# Side-chain replacements in a minibinder against bleomycin resistance protein

The starting design, an 89-residue minibinder, sat with its second and fourth helices against a surface of bacterial bleomycin resistance protein formed mostly by loops. All structures and binding outcomes described here came from computation, not experiment.

Target sequence: MSIQTKMEILGKRRIIMENHQSIIPVLRIFDVDKAKNFYLDFLGFKLDWTHQFEENFPLYMQLSKDQYCLHLTEHYGDCSPGALVRLHMPDLEQFAQQLTEQNYAYAKPQIETVPWGNLEVSIHDPFSNRLVFWKDQNQSI

Starting design: MTPKERVQLVQDVFKKHGLDVSEIDIKHIALPFAGEEEDDLSIQFDKALSNPEVMIDVAKFLVKSMGYDPRAIKAYEELKAVFEAEANQ

Predicted starting complex, target first:
């Protein structure tokens, strides 16, 4: 096995990093194109895979961003719509600025300080699910 | 018909064909079909559920969401006829 081939195998293994959470939220969606526009184009999630029994049947998909993993489902009965998911985001200010610059029609992100001391950005997707990105407030003792 | 009566009709017609559909599902499915987004969620729900054409889209999506169950298809056909008649008044 050449040094070149060894490096290519190692590179593939590094590209396949395991960013698995112990818990994967499942969110209800009702329009795949709107979901892709919001989660992929706006929020910057990556589409990992989709599953569909046949063409035009309900879609199920996995999305990932950094260490986050979400599932989106069109299937009736998988979960109730209108869920809330909280996502820890150490780079919250940079993330919020990027969202503001995109001029997205469905979300108007603003950083807020909440009573228990965190900074948060709360965004609704087109399906009334709410994503709250948060960090601890950076304060000296 | 009022928004509450439309939701109840969808539930009743699906139930007639042996399928339970939650009020929460019906209301949330309607949101993406309602057009321009409103800041007040209660206003957005009322806007969506006040439009009989949106309610046809809701029933159509329920058919897809239930994997094209023949019972859901029958419920959709009945609801489509009712809501089309309402839209043409």
């Amino acid at each position: 096995m050449s040094i070149q081939t060894k490096m290519e195998i190692l590179g593939k293994r590094r590209i396949i990093m395991e960013n698995h959470q112990s818990i994967i939220p499942v969110l209800r969606i009702f329009d795949v194109d709107k979901a892709k526009n919001f989660y992929l184009d706006f929020l910057g999630f990556k589409l990992d895979w989709t599953h569909q029994f046949e063409e035009n049947f309900p879609l199920y998909m996995q999305l990932s961003k950094d260490q986050y993993c979400l599932h989106l489902t069109e299937h009736y009965g998988d979960c109730s719509p209108g869920a809330l998911v909280r996502l820890h985001m150490p780079d919250l200010e940079q993330f919020a600025q990027q969202l503001t610059e995109q001029n997205y029609a469905y979300a108007k992100p603003q950083i807020e300080t909440v009573p228990w001391g965190n900074l948060e950005v709360s965004i609704h997707d087109p399906f009334s699910n709410r994503l709250v990105f948060w960090k601890d407030q950076n304060q000296s003792i | 018909m009022t928004p509450k009566e439309r939701v109840q009709l969808v539930q009743d017609v699906f139930k007639k064909h042996g399928l339970d559909v939650s009020e929460i599902d019906i209301k949330h499915i309607a949101l993406p079909f309602a057009g321009e987004e409103e800041d007040d969620l209660s206003i957005q729900f009322d806007k969506a559920l006040s439009n009989p054409e949106v309610m046809i889209d809701v029933a159509k999506f329920l058919v897809k969401s239930m994997g094209y169950d023949p019972r859901a298809i029958k419920a959709y056909e009945e609801l489509k006829a009712v809501f089309e008649a309402e839209a043409n008044q």

On binder helix 2, Asp25 formed a salt bridge with target Arg28, His28 lay against target Phe30 and Pro81, and Pro32 met target Lys34 and Phe127. On helix 4, Phe61 rested on target Phe30 and Glu74, Lys64 paired with that glutamate, and Leu62, Ser65 and Met66 gathered around target Tyr76. Each round modified the best design so far, termed the incumbent, and was judged against it.

## 1. S65R/M66V

With S65R/M66V, predicted binding was much weaker, and the pair was discarded. Binder Ser65 had hydrogen-bonded to target Arg28 and the backbone of Glu74 and Tyr76, while binder Met66 leaned on that tyrosine. The variant could not be placed reliably. A long, positive side chain beside target Arg28 was a plausible liability, although neither replacement was tested alone.

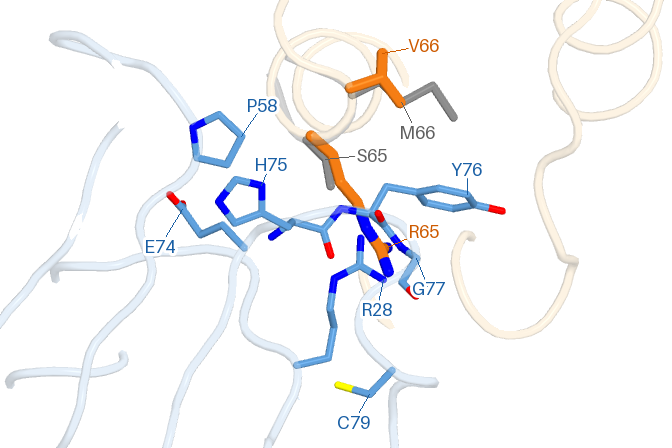
S65R/M66V overlaid on the earlier pose near target Arg28, Glu74 and Tyr76, with old side chains gray, new ones orange and target residues blue. In every panel, a dashed line is a polar contact in that particular model; only those that persist from model to model count as bonds in the text.

## 2. K64N

K64N made predicted binding much weaker and was not kept. Binder Lys64 had lain along target Phe57 and Pro58 and formed a salt bridge with Glu74. Asparagine, shorter and uncharged, gave no dependable binding mode, suggesting that lysine's reach, charge or both were needed.

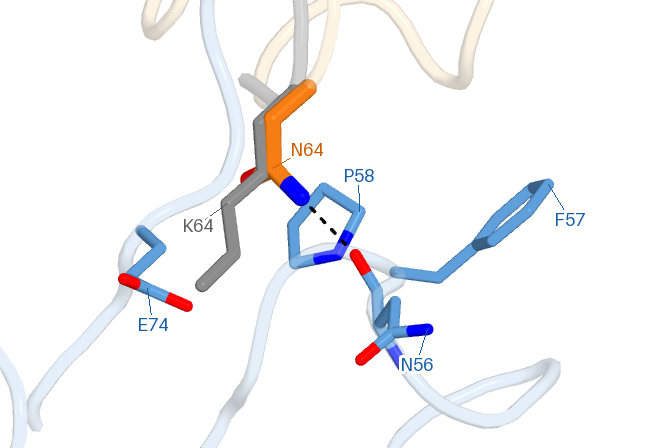
K64N beside target Asn56, Phe57, Pro58 and Glu74.

## 3. F61L

F61L left predicted binding about the same, so the incumbent stood. Binder Phe61 had contacted target Phe30 and Glu74, whereas leucine only grazed Phe30. Binder Lys64 also lost contact with target Phe57. An aromatic ring therefore seemed dispensable at position 61.

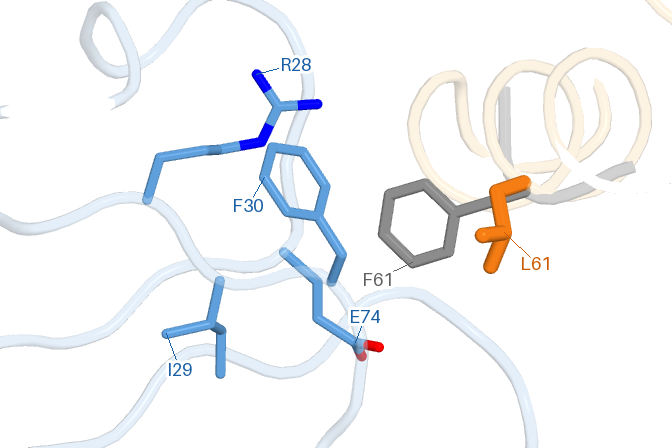
F61L near target Phe30 and Glu74.

## 4. D25W/K64V

The D25W/K64V variant showed far weaker predicted binding and was set aside. Both salt-bridging side chains were removed: binder Asp25, the partner of target Arg28, and binder Lys64, the partner of target Glu74. Hydrophobic residues cannot supply those charges, and no credible complex emerged. The share due to D25W remained unknown.

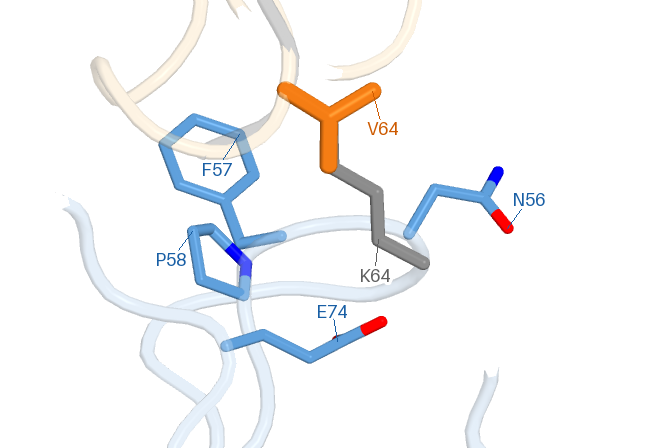
K64V superimposed on the earlier pose, with target Phe57, Pro58 and Glu74.

## 5. L62R/Y68H

After L62R/Y68H, predicted binding was essentially unchanged, and the incumbent remained. Like leucine, binder Arg62 touched target Tyr76, but it brought a positive charge near target Arg28. Binder His68 preserved the tyrosine's hydrogen bond to the target Asn56 backbone and its contact with Phe57.

Elsewhere, binder Asp20, Ser22 and Asp25 let go of target Tyr76, while binder Leu31 and Lys64 reached target Ser128 and Asn56, respectively. Gains and losses may have balanced.

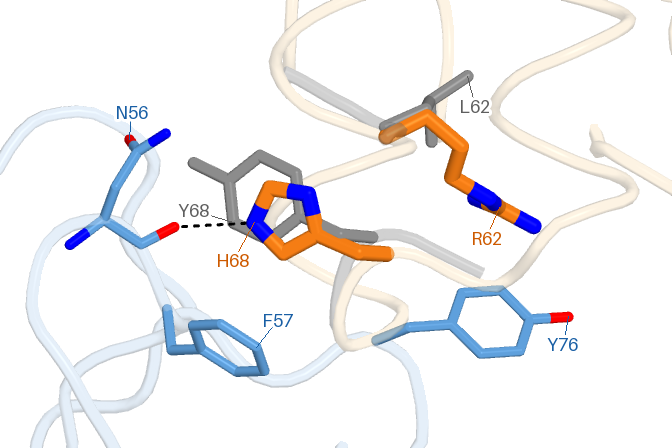
L62R/Y68H with target Asn56, Phe57 and Tyr76.

## 6. M66F/Y68A

M66F/Y68A gave weaker predicted binding and was dropped. Binder Phe66 lay against target Tyr76, as methionine had. Binder Ala68 still touched target Phe57 but lost both the packing and the hydrogen bond at target Asn56. That loss offered a possible explanation, though a cost from the more rigid Phe66 could not be excluded.

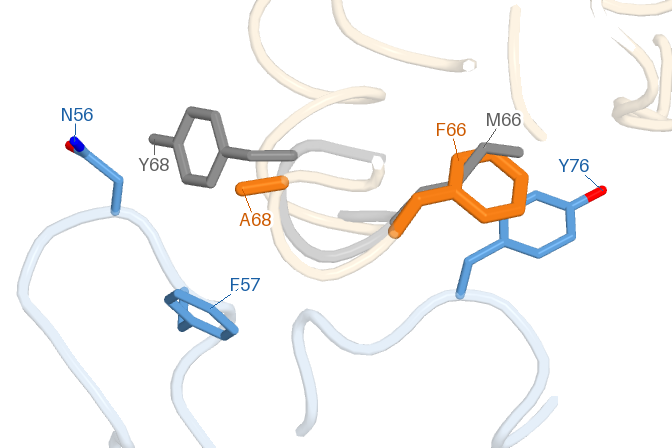
M66F/Y68A alongside target Asn56, Phe57 and Tyr76.

## 7. H28Y/G35Q

H28Y/G35Q gave stronger predicted binding and became the incumbent. Binder Tyr28 retained histidine's contacts with target Phe30 and Pro81 and extended to Gly82 and Ser128. In a binder loop, Gln35 brushed target Lys34, where glycine had made no consistent contact. The larger ring's broader coverage may have helped, but the two contributions were not separated.

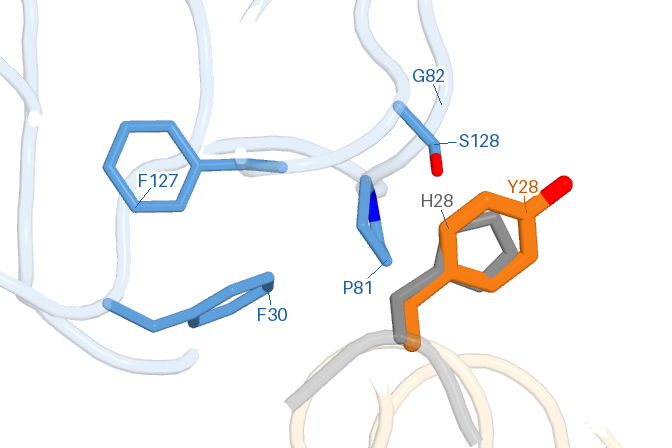
H28Y among target Phe30, Pro81, Gly82 and Ser128.

## 8. S22A

S22A had no appreciable effect on predicted binding and was not adopted. This binder loop residue hydrogen-bonded to target Tyr76 through its backbone. Alanine did the same, probably explaining why the hydroxyl was not missed.

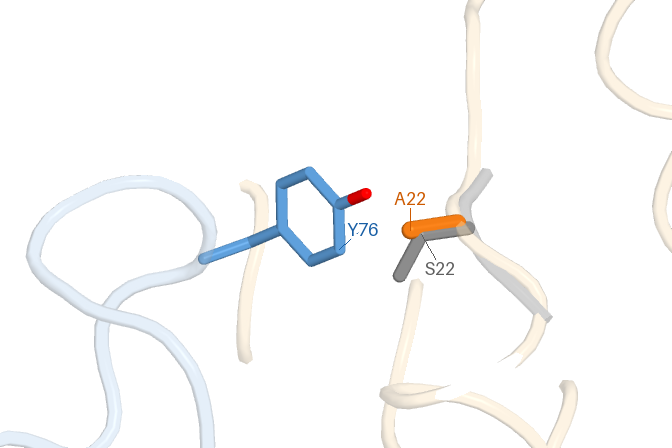
S22A next to target Tyr76.

## 9. S65M

Under S65M, predicted binding became much weaker, so serine was retained. Binder Met65 touched target Tyr76 but made none of serine's hydrogen bonds to target Arg28, Glu74 and Tyr76. Binder Asp20 and Ser22 also lost their bonds to that tyrosine, and binder Asp25 left target Pro81. This single replacement suggested that the site required a small polar side chain, for which hydrophobic contact was a poor substitute.

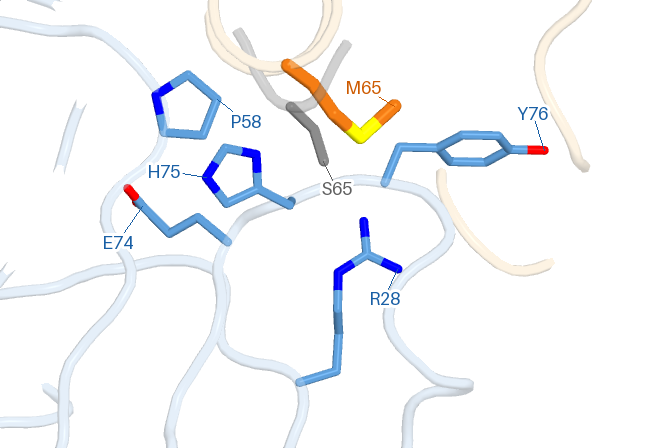
S65M near target Arg28, Glu74, His75 and Tyr76.

## 10. Y28F/L41Y

Y28F/L41Y resulted in weaker predicted binding, leaving the incumbent in place. Binder Phe28 contacted the same target residues as tyrosine had. On binder helix 3, Tyr41 hydrogen-bonded to target His124 and Ser128, whereas leucine had only skimmed Ser128. These contacts did not explain the decline.

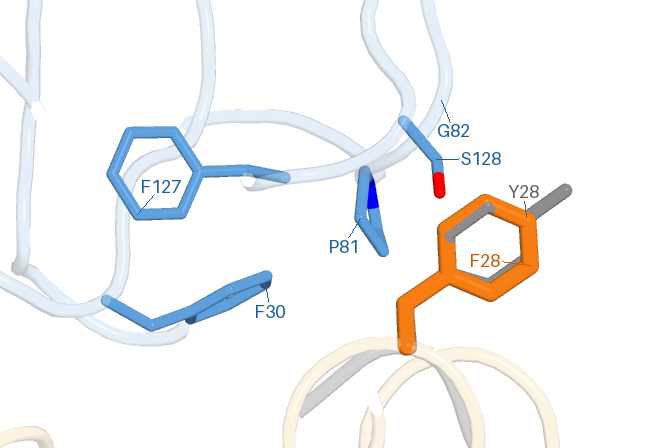
Y28F with target Phe30, Pro81, Gly82 and Ser128.

## 11. L62F/S65L

For L62F/S65L, predicted binding was far weaker, and neither replacement was kept. The variant had no trustworthy placement, so it was unclear whether binder Phe62 could preserve leucine's contact with target Tyr76. Binder Leu65 lacked serine's hydroxyl, and the result was consistent with the cost of methionine there.

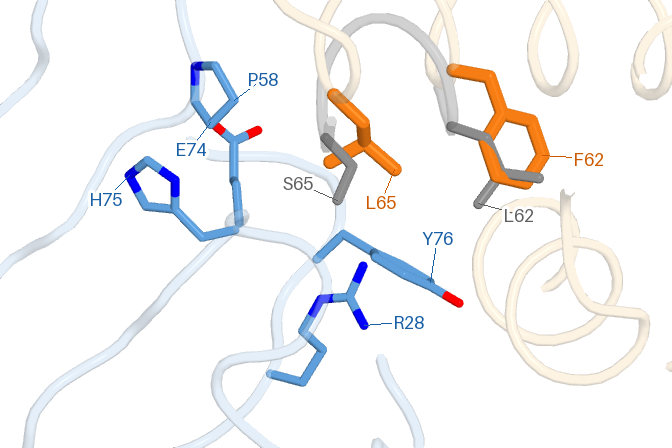
L62F/S65L beside target Arg28, Glu74 and Tyr76.

## 12. D20S

D20S produced predicted binding comparable to that of the incumbent, which was retained. Binder Ser20 kept aspartate's backbone hydrogen bond to target Tyr76. As at binder position 22, the side chain appeared to matter little.

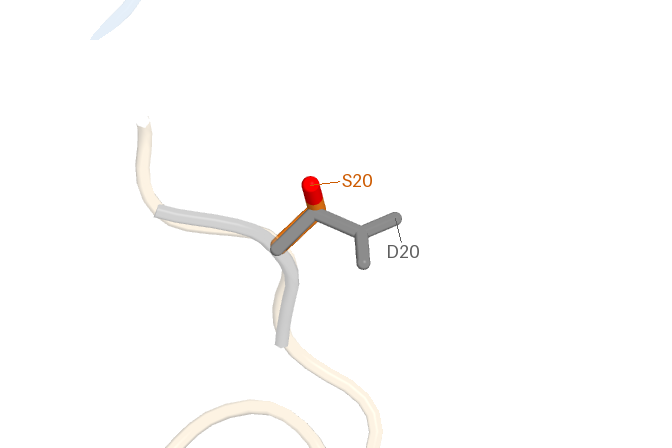
D20S, with no target residue near enough to be drawn.

## 13. Y28N/K64Y

Y28N/K64Y led to much weaker predicted binding and was rejected. Binder Asn28 lacked the ring that had covered target Phe30 and Pro81, and binder Tyr64 lacked the charge that had paired with target Glu74. No reliable arrangement was obtained, and either loss could have contributed.

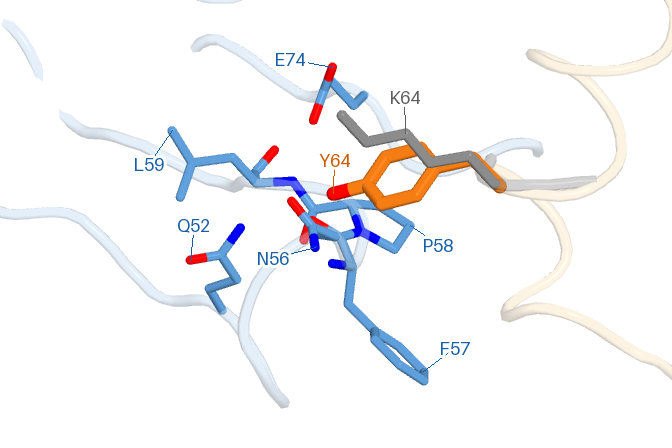
K64Y laid onto the earlier pose near target Phe57, Pro58 and Glu74.

## 14. F61Y

With F61Y, predicted binding was weaker, so phenylalanine stayed. Binder Tyr61 remained on target Phe30 and gained hydrogen bonds to target Glu74 and the target Ile29 backbone. However, binder Pro32 lost contact with target Phe30, and the binder Ser65 side chain lost its bond to the target Tyr76 backbone. Accommodating the added hydroxyl may have disturbed more useful interactions.

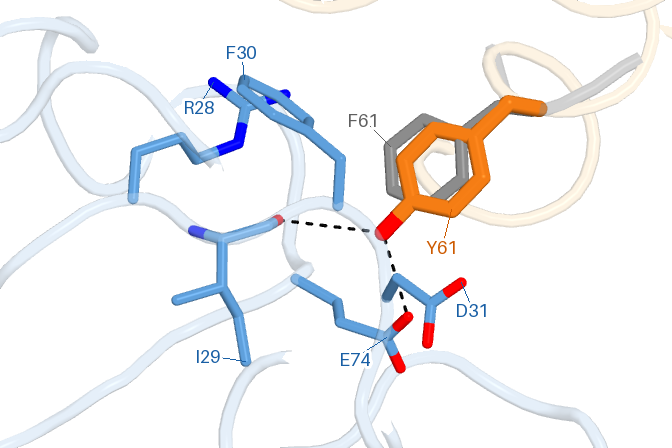
F61Y among target Ile29, Phe30 and Glu74.

## 15. K64W

K64W left predicted binding far weaker and was not carried forward. In the incumbent, binder Lys64 lay against target Pro58 and paired with Glu74; with tryptophan, the binder's position was uncertain. Both a small and a large neutral residue had now proved costly on their own, pointing to the importance of the charge.

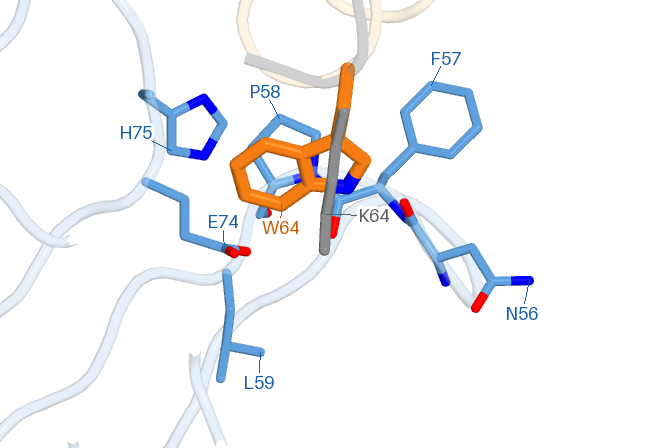
K64W overlaid on the earlier pose beside target Phe57, Pro58 and Glu74.

## 16. P32F

P32F made predicted binding much stronger, and the variant became the incumbent. Binder Pro32 had touched target Phe30 and Phe127, with a backbone hydrogen bond to target Lys34. Phenylalanine gave up that bond but nestled against target Phe30, Asp31, Lys34, Pro126 and Phe127. Binder Phe61 meanwhile lost contact with target Glu74. The new ring probably covered a partly hydrophobic patch that proline was too small to fill.

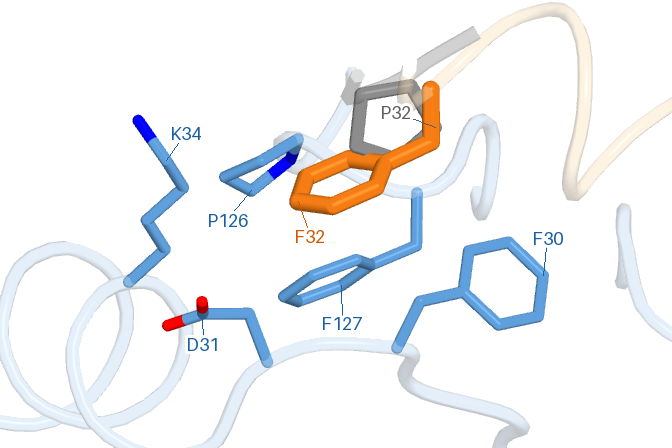
P32F with target Phe30, Asp31, Lys34, Pro126 and Phe127.

## 17. F32Q/F61Y

F32Q/F61Y yielded much weaker predicted binding, and the incumbent held. Binder Gln32 reached target Phe30 and Phe127 but no longer Asp31, Lys34 or Pro126. Binder Tyr61 stayed on target Phe30, and binder Ser65 again lost its side-chain bond to the target Tyr76 backbone. Because F61Y alone had cost less, albeit in an earlier incumbent, removing the ring at position 32 probably added to the penalty.

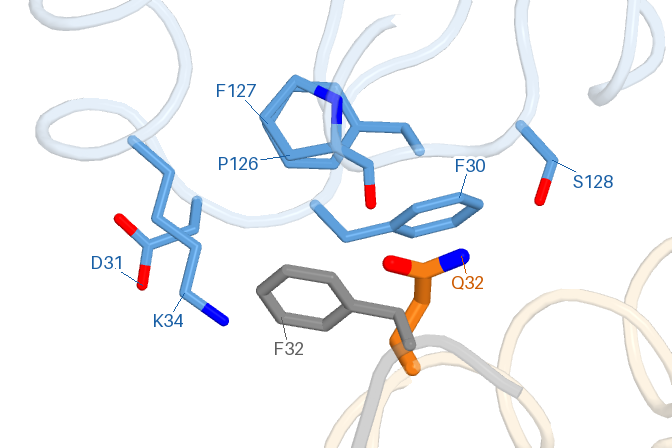
F32Q near target Phe30, Lys34, Pro126 and Phe127.

## The final design and the target's preferences

The best design carried H28Y/P32F/G35Q. Its predicted binding was much stronger than that of the starting design, and its interface was modelled with confidence.

Final design: MTPKERVQLVQDVFKKHGLDVSEIDIKYIALFFAQEEEDDLSIQFDKALSNPEVMIDVAKFLVKSMGYDPRAIKAYEELKAVFEAEANQ

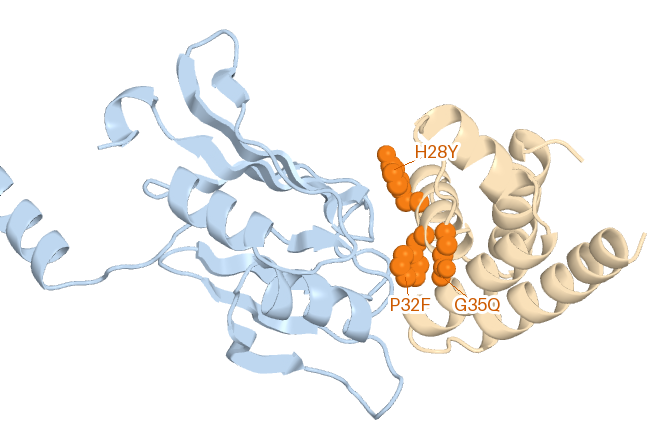
The whole final complex, with the target pale blue, the binder pale orange and side chains differing from the start as orange spheres.

On binder helix 2, the predictions favored aromatic side chains around target Phe30. Phenylalanine at position 32, reaching target Pro126 and Phe127, had the clearest support. Tyrosine at position 28, over target Pro81 and Ser128, was favored together with binder Gln35, which made no steady contact in the final complex. Binder Asp25 complemented target Arg28, although it was never tested alone.

On binder helix 4, the predictions favored a positively charged lysine at position 64, opposite target Glu74, and a small hydrogen-bonding serine at position 65, beside target Arg28 and Tyr76. Position 61 accepted phenylalanine or leucine. Paired replacements gave more tentative support for a hydrogen-bonding ring, tyrosine or histidine, at binder loop position 68. Positions 20 and 22 bonded through their backbones and tolerated the small residues tried.

The predictions argued against neutral residues at binder position 64, bulky ones at 65 and tyrosine at 61, even though that tyrosine could add hydrogen bonds.